Researcher: The target is a DUF2251 domain-containing protein from Pseudomonadota: MNEIFESAVRSAGDLAGVFEYDGETGYFYLYEVDADSGDKIADVIWIFSGQPDFSQSDVSVRWDSSQRTVGLLIGTVLWAAFDPGSKQKFGGDYRSDGAPNIPNEVICQFTHRQ

The starting antibody Fv, numbered sequentially along each chain, is: VH: QVQLQQSGAELMNPGASVKISCKSTGYSNDFYTIEWVKQRPGHGLEWMGEIRFLNFKTNHNEKFKGKAIFTADASSNTAYMELSSLTSEDSAVYYCARTKLPFSARLAYWGQGTLVTVSA VL: DVLMTQTPLSLPVSLGDQASISCRSSQTLLSSNGNNFLEWYLQKPGQSPKLLIYKASNRASGVPDRVSGSGSGTDFTLKISRVEAEDLGVYYCFQGLKVPKTFGGGTKLEIK

This is the structural model for those sequences.
């Protein structure tokens, strides 16, 4: 299977982080689950284009413990995040030989060194 | 490898109700939507509405409110559509369809269709 | 509601011809996230619809290279570079961005 899909709905049930790779382009979406008029994409982060050096099992999407910020992890590394309350977004532009451009404060919320 | 299996054809009297099932098998998660589509003989495709398995929230084409009710059973991965007060205009093939990638490919998987015939 | 207008309604061709089908929407299908939520389906007689194109230009798995989609916003085109017998049937465009989700009226591709 060429496509990758991972998601996490926060405990309130109103928002989700969603990663989709369709075989050409990978995007991380902030998605309004509980919208009255149907589905709504609130924001997007471009992650990469082309073929990944990772697979479905390497990808996770999760909310931090306070349910404030949702992150995309590839392996154990936070590559993208949304903070819906402040309307901030971080990261993207995944490269196998690079590092994410995300403030340490945001990284510490998700990726405790294992 | 996702497959959608619909219940069999129905021959119904006017005024009756019918319930159509759509079972999803293969890899699945709760973040998908089952879409219901009507096709009358000689006509195009018409979206009736949807149900999301995550929270069982439904959206209707306004034209079908009061005609169709969408439900689901998460434990069996089965969606249902109930049609009430059947008339000859309800004679159609009814499809269920499912998203593969919610923000890329909306109706990637289709059931085989369920023919409902309402006698005159 | 988003009106989806397909032209032509019927498209008679000879095998090997190029075919072109237009779909126009009454509202933009370009989401705030840069994706066009426009899909193309082929329905052969007695069969379920089959996804051909998603996000306006991406081919679904198993769809031959001779089938392509293009366009953005409100104007979209499906092209078949060399029509084969397997391409005959009714083509539908579809938008799933706005409720109610809507199909175009269909274009019947048939042999003259």
């Amino acid at each position: 299977m060429n496509e990758i899909f991972e998601s996490a709905v926060r405990s309130a049930g109103d928002l989700a982080g969603v990663f989709e790779y369709d075989g050409e382009t990978g995007y991380f979406y902030l998605y309004e689950v509980d919208a009255d008029s149907g589905d709504k994409i609130a924001d997007v982060i471009w992650i990469f284009s082309g073929q990944p050096d990772f697979s479905q099992s390497d990808v996770s999407v999760r909310w931090d413990s306070s349910q404030r910020t949702v992150g995309l992890l590839i392996g154990t590394v936070l590559w993208a995040a949304f903070d819906p309350g402040s309307k901030q977004k971080f990261g993207g532009d995944y490269r196998s030989d690079g590092a994410p451009n995300i403030p340490n404060e945001v990284i510490c919320q998700f990726t405790h060194r294992q | 490898q996702v497959q959608l299996q619909q219940s069999g054809a129905e021959l119904m009297n006017p005024g009756a109700s019918v319930k159509i099932s759509c079972k999803s098998t293969g890899y699945s998660n709760d973040f998908y939507t089952i879409e219901w589509v009507k096709q009358r003989p000689g006509h195009g495709l018409e979206w009736m509405g949807e149900i999301r398995f995550l929270n069982f929230k439904t959206n209707h084409n306004e034209k079908f409110k009061g005609k169709a009710i969408f439900t689901a059973d998460a434990s069996s991965n089965t969606a249902y559509m109930e049609l009430s007060s059947l008339t000859s205009e309800d004679s159609a093939v009814y499809y269920c369809a499912r998203t593969k990638l919610p923000f890329s490919a909306r109706l990637a998987y289709w059931g085989q269709g369920t023919l409902v015939t309402v006698s005159a | 509601d988003v009106l989806m207008t397909q032209t032509p309604l019927s498209l008679p061709v000879s095998l090997g011809d190029q075919a072109s089908i237009s779909c126009r929407s009454s509202q933009t299908l370009l989401s705030s996230n840069g994706n066009n939520f426009l899909e193309w389906y082929l329905q052969k007689p007695g069969q379920s619809p089959k996804l051909l194109i998603y996000k306006a230009s991406n081919r679904a798995s198993g769809v031959p290279d001779r089938v392509s989609g293009s366009g953005s916003g409100t104007d979209f085109t499906l092209k078949i570079s060399r029509v084969e017998a397997e391409d005959l049937g009714v083509y539908y465009c579809f938008q799933g961005l706005k409720v109610p989700k809507t199909f175009g009226g269909g274009t019947k591709l048939e042999i003259k």

What is the site like?

Modeller: Target strands present F5, V18, Y29 and Y31 beside acidic E20, and an adjoining loop carries D34, D36 and D39. The structures here are computed, so every binding effect is a prediction rather than a measurement.

Researcher: Would heavy-chain F31Y with N55V be preferred over the starting design?

Modeller: No, it is predicted to be far worse, with no reliable pose. Heavy-chain F31 nestles among target F5, V9, A16, V18 and Y31, where a hydroxyl may fit poorly. N55 only grazes target V33, but either mutation could be responsible.

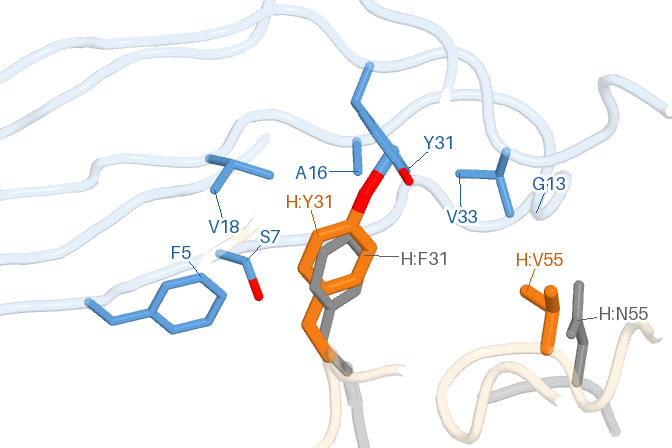
Heavy-chain F31Y and N55V near target F5, V18, Y31 and V33, with old side chains gray, new ones orange and target residues blue. Only one of the repeated predictions is pictured each time, with dashes for its possible hydrogen bonds; a bond that most other predictions lack is treated as absent in the text.

Researcher: Which way do heavy-chain L101Y and S104W shift affinity?

Modeller: Neither way, by prediction. The pose shifts, and tryptophan trades serine's hydrogen bonds to target E20 for contacts with Y29 and I41. Tyrosine loses most of leucine's contacts, so gains and losses may cancel.

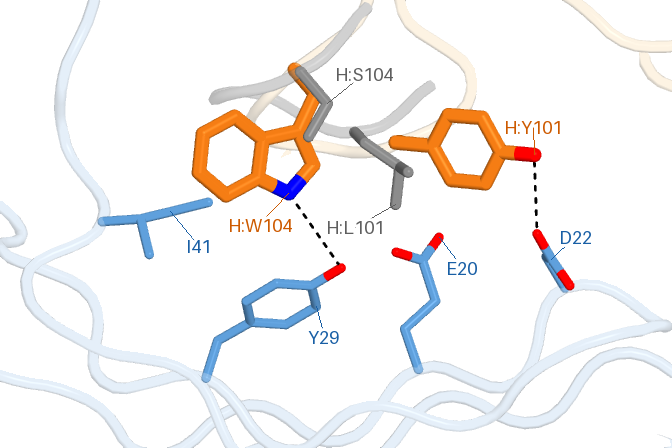
Heavy-chain L101Y and S104W with target E20, Y29 and I41.

Researcher: How does heavy-chain L54F with F103L compare with the working design?

Modeller: It falls short in the predictions. Position 54 loses target V9, while 103 loses V18, Y31 and a backbone hydrogen bond to E20. Either loss could matter.

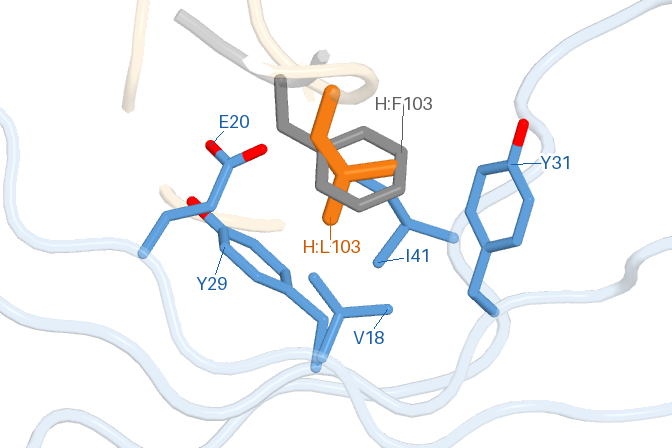
Heavy-chain F103L with target V18, E20 and Y31.

Researcher: Is heavy-chain F103V with light-chain K101R tolerated?

Modeller: Yes, predicted affinity even improves, and this becomes the working design. Valine keeps only target Y29 and I41, but the pose shifts. The new arginine hydrogen-bonds to the backbone of target D36, which heavy-chain R52 and N59 now also engage. That grip on the loop may outweigh the lost packing.

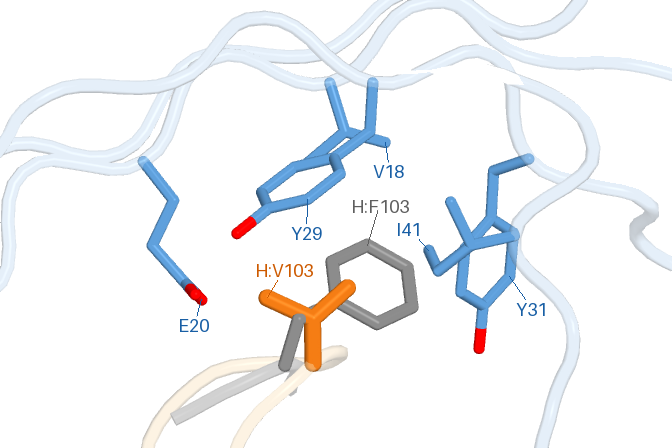
Heavy-chain F103V with target Y29 and I41.

Researcher: Would heavy-chain R52K with V103A loosen the hold?

Modeller: No, the modelled hold is about unchanged. Lysine preserves the salt bridge to target D36, while alanine only brushes Y29 and I41.

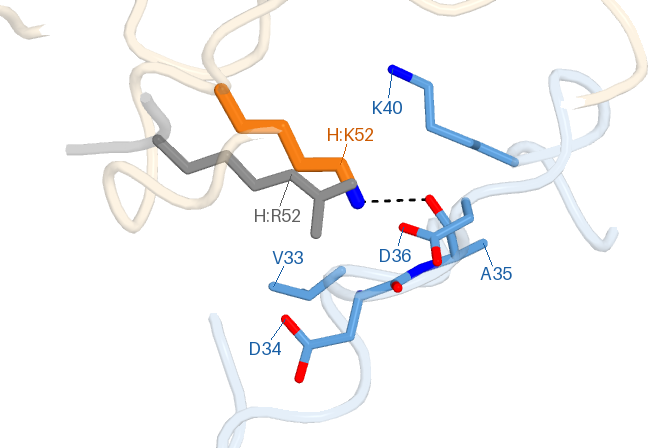
Heavy-chain R52K with target A35, D36 and K40.

Researcher: Is light-chain Y54M stronger or weaker?

Modeller: It is predicted to be on par. In the current pose, neither side chain at this framework position touches the target consistently.

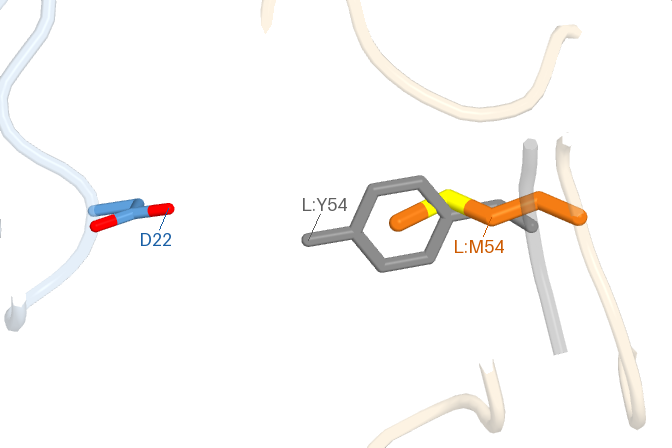
Light-chain Y54M with target D22.

Researcher: Would heavy-chain P102I with light-chain R101L be preferred?

Modeller: No, neither design is expected to bind better. Isoleucine gains packing against target Y27 and Y29 and a backbone hydrogen bond to E20, but leucine gives up arginine's bond to D36, possibly cancelling the gain.

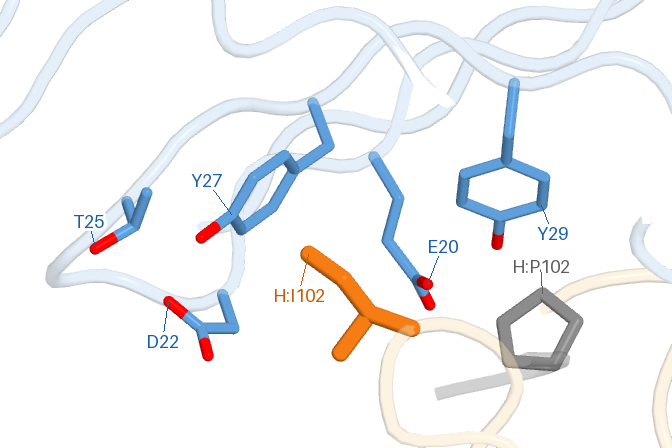
Heavy-chain P102I with target E20, Y27 and Y29.

Researcher: Which way does heavy-chain L101Y with light-chain F37R move affinity?

Modeller: Downward, by prediction. Tyrosine keeps leucine's contacts with target F5 and E20, but arginine loses phenylalanine's packing against G38 and D39. Heavy-chain R52 and N59 also lose bonds to target D36, suggesting a loosened loop.

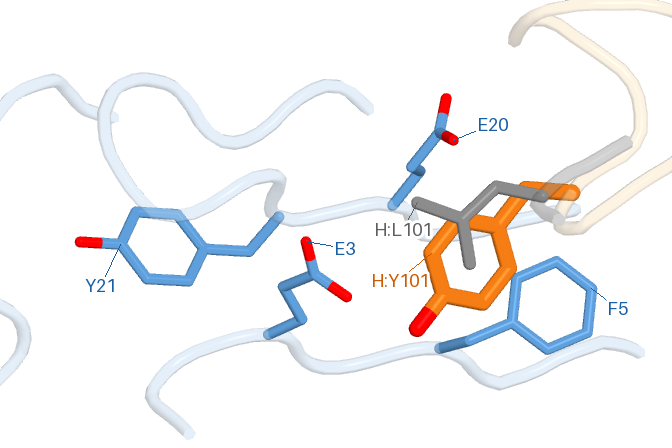
Heavy-chain L101Y with target F5 and E20.

Researcher: How does heavy-chain V103A with light-chain V99I compare?

Modeller: It closely matches the working design's predicted affinity. Alanine keeps target Y29 but loses I41, and isoleucine touches D36 more lightly than valine. Position 103 seems to need little bulk in this pose.

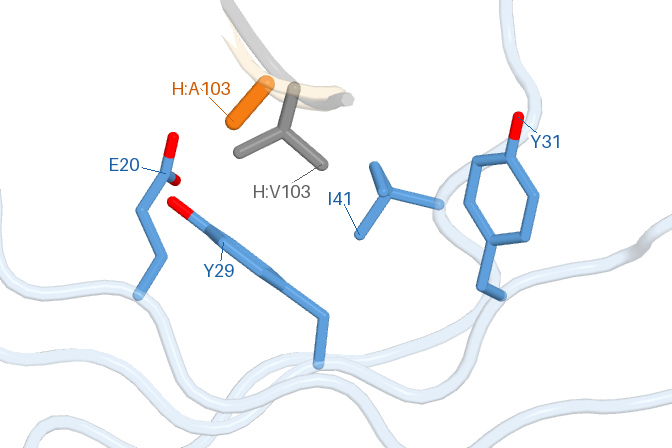
Heavy-chain V103A with target Y29 and I41.

Researcher: Are light-chain N33R and G96N tolerated?

Modeller: Yes, computed affinity rises, and both join the working design. Asparagine 33 hydrogen-bonds to target D39, whereas the longer, charged arginine forms salt bridges with both E32 and D39. Position 96 gains a backbone hydrogen bond with target G38. Either mutation could supply the improvement.

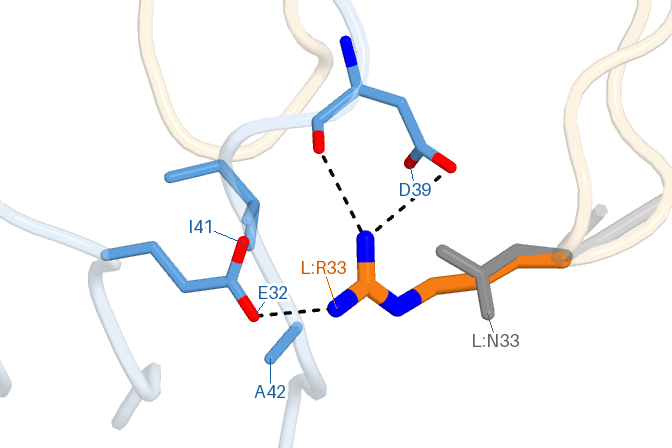
Light-chain N33R with target E32, D39 and A42.

Researcher: Would light-chain S31D loosen the hold?

Modeller: Yes, it is predicted to. Serine's hydrogen bond to target D39 disappears, probably because the carboxylates repel. Nearby light-chain R33 also loses its salt bridge to target E32.

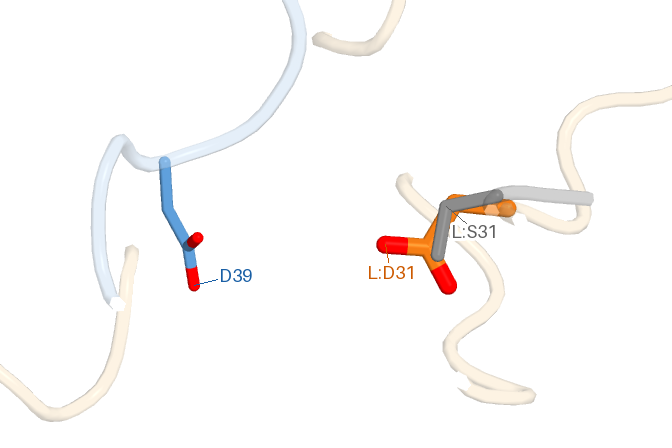
Light-chain S31D with target D39.

Researcher: Is heavy-chain D30L with light-chain L97Q stronger or weaker?

Modeller: Neither, in the predictions. Position 30 skims target F5 either way. Position 97 loses backbone hydrogen bonds to target S37 and G38, and the contacts don't explain why that costs so little.

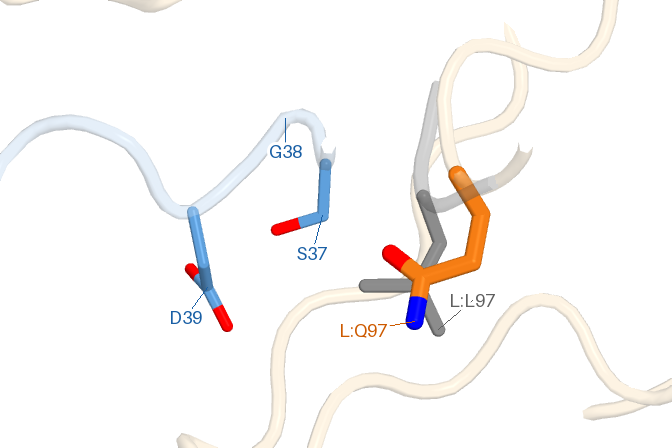
Light-chain L97Q with target S37 and G38.

Researcher: Would heavy-chain L101Y with light-chain F37K be preferred?

Modeller: No, the working design is predicted to bind better. Tyrosine retains leucine's contacts, now target Y29, Y31 and I41. Lysine forms a salt bridge to target D39, but light-chain R33 loses its own, so the two may compete.

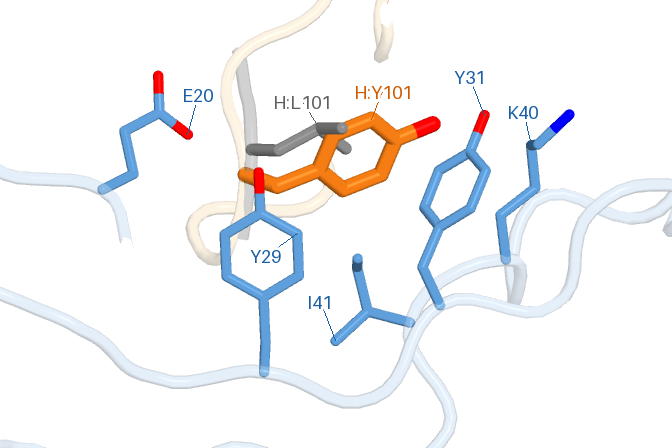
Heavy-chain L101Y with target Y29, Y31 and I41.

Researcher: Which way does heavy-chain L101I with light-chain S31K shift affinity?

Modeller: Predicted affinity drops. Isoleucine loses target Y29, Y31 and I41, perhaps because it branches nearer the backbone. Lysine lacks serine's hydrogen bond to target D39, and light-chain R33 again loses E32.

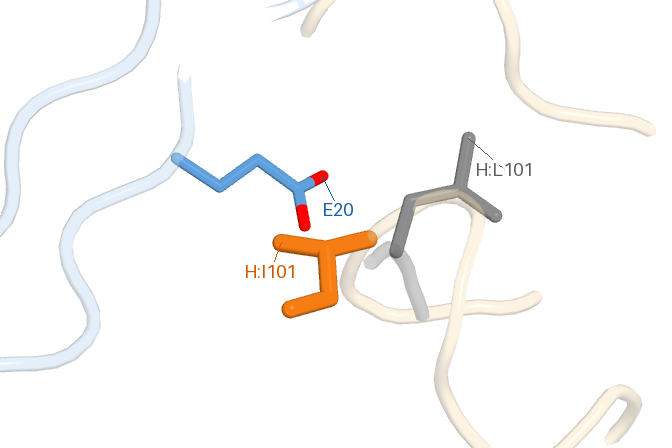
Heavy-chain L101I with target E20.

Researcher: How does heavy-chain K57H with light-chain F37R compare?

Modeller: It falls far short in the predictions, and its pose is uncertain. The pair replaces a lysine bridging to target D36 and a ring resting against G38 and D39. Histidine, shorter and mostly neutral, is probably a poor substitute, though neither mutation is isolated.

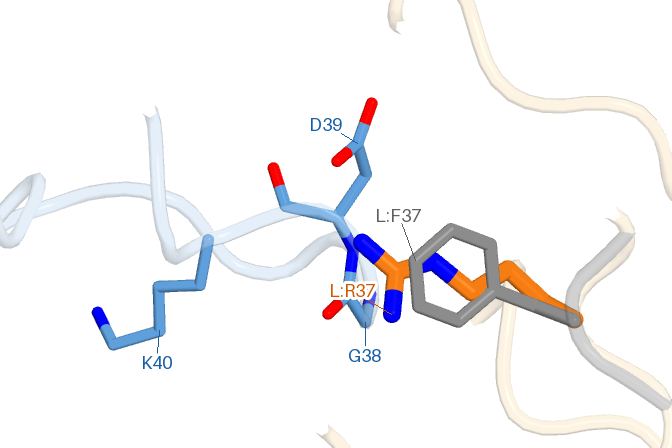
Light-chain F37R, laid onto the earlier pose, with target G38, D39 and K40.

Researcher: Are heavy-chain L101G and S104K tolerated?

Modeller: No, predicted affinity is lost. Glycine has no side chain to cover target Y29, Y31 and I41. Lysine merely grazes target D22, where serine grazes G38 and I41, so it seems to offer little compensation.

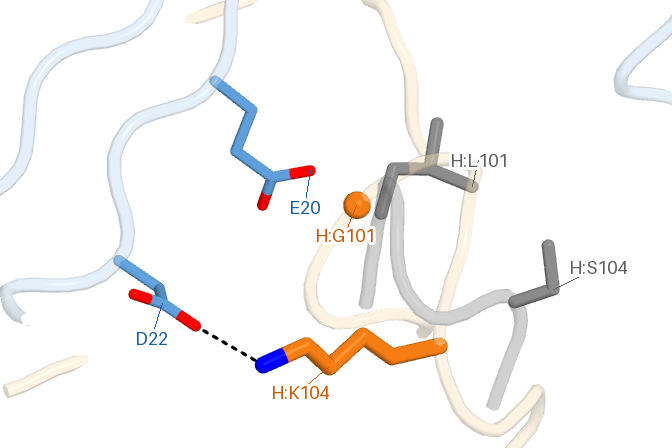
Heavy-chain L101G and S104K with target E20 and D22.

Researcher: Would heavy-chain R52K alone loosen the hold?

Modeller: No, it is predicted to tighten it, and is carried forward. Lysine keeps the salt bridge to target D36 and the hydrogen bond to A35's backbone, loses the one to V33, and remains near positive K40. Heavy-chain K57 also loses its bridge to target D36, so the contacts don't explain the gain.

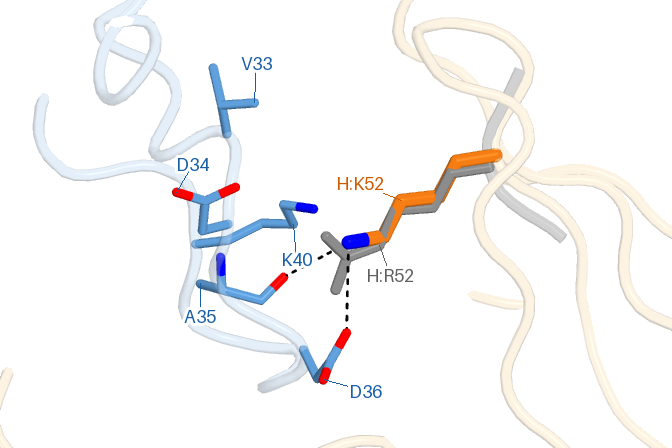
Heavy-chain R52K with target V33, A35, D36 and K40.

Researcher: Which design is best overall?

Modeller: The one carrying heavy-chain R52K and F103V with light-chain N33R, G96N and K101R. It is predicted to bind far better than the start, with a confidently modelled interface: VH: QVQLQQSGAELMNPGASVKISCKSTGYSNDFYTIEWVKQRPGHGLEWMGEIKFLNFKTNHNEKFKGKAIFTADASSNTAYMELSSLTSEDSAVYYCARTKLPVSARLAYWGQGTLVTVSA VL: DVLMTQTPLSLPVSLGDQASISCRSSQTLLSSRGNNFLEWYLQKPGQSPKLLIYKASNRASGVPDRVSGSGSGTDFTLKISRVEAEDLGVYYCFQNLKVPRTFGGGTKLEIK

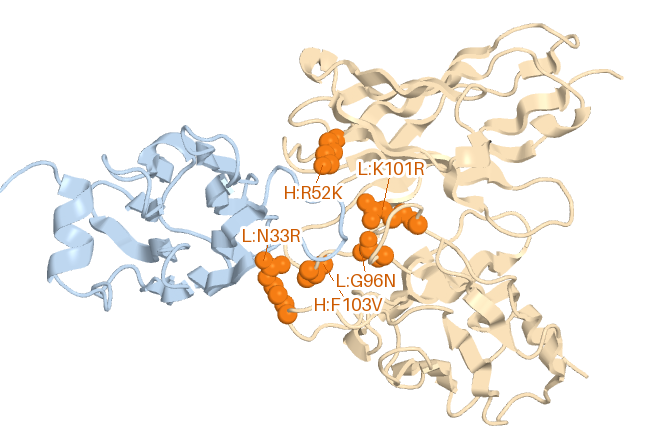
The final complex, with the target pale blue, the binder pale orange and side chains differing from the start as orange spheres.

Researcher: What does this target want from a binder?

Modeller: The predictions favor hydrophobic cover for the strands: heavy-chain F31 against target F5, V18 and Y31, and heavy-chain L101 and P102 around target Y29. A small residue suffices at heavy-chain 103.

Around the acidic loop, they favor well-placed positive charges and hydrogen-bond donors. Heavy-chain K52 and N59 and light-chain R101 engage target D36, and heavy-chain K57 pairs with target D34. Light-chain R33 bridges target E32 and D39, supported by a small, polar S31 and an aromatic F37, while light-chain N96 bonds through its backbone to target G38.

They disfavor an acid at light-chain 31, and extra positive charge is no automatic gain. Variants with it at light-chain 31 or 37 fare worse, as do those with glycine or isoleucine at heavy-chain 101, tyrosine at heavy-chain 31 or histidine at heavy-chain 57. Those all come from paired mutations, so the individual blame remains uncertain.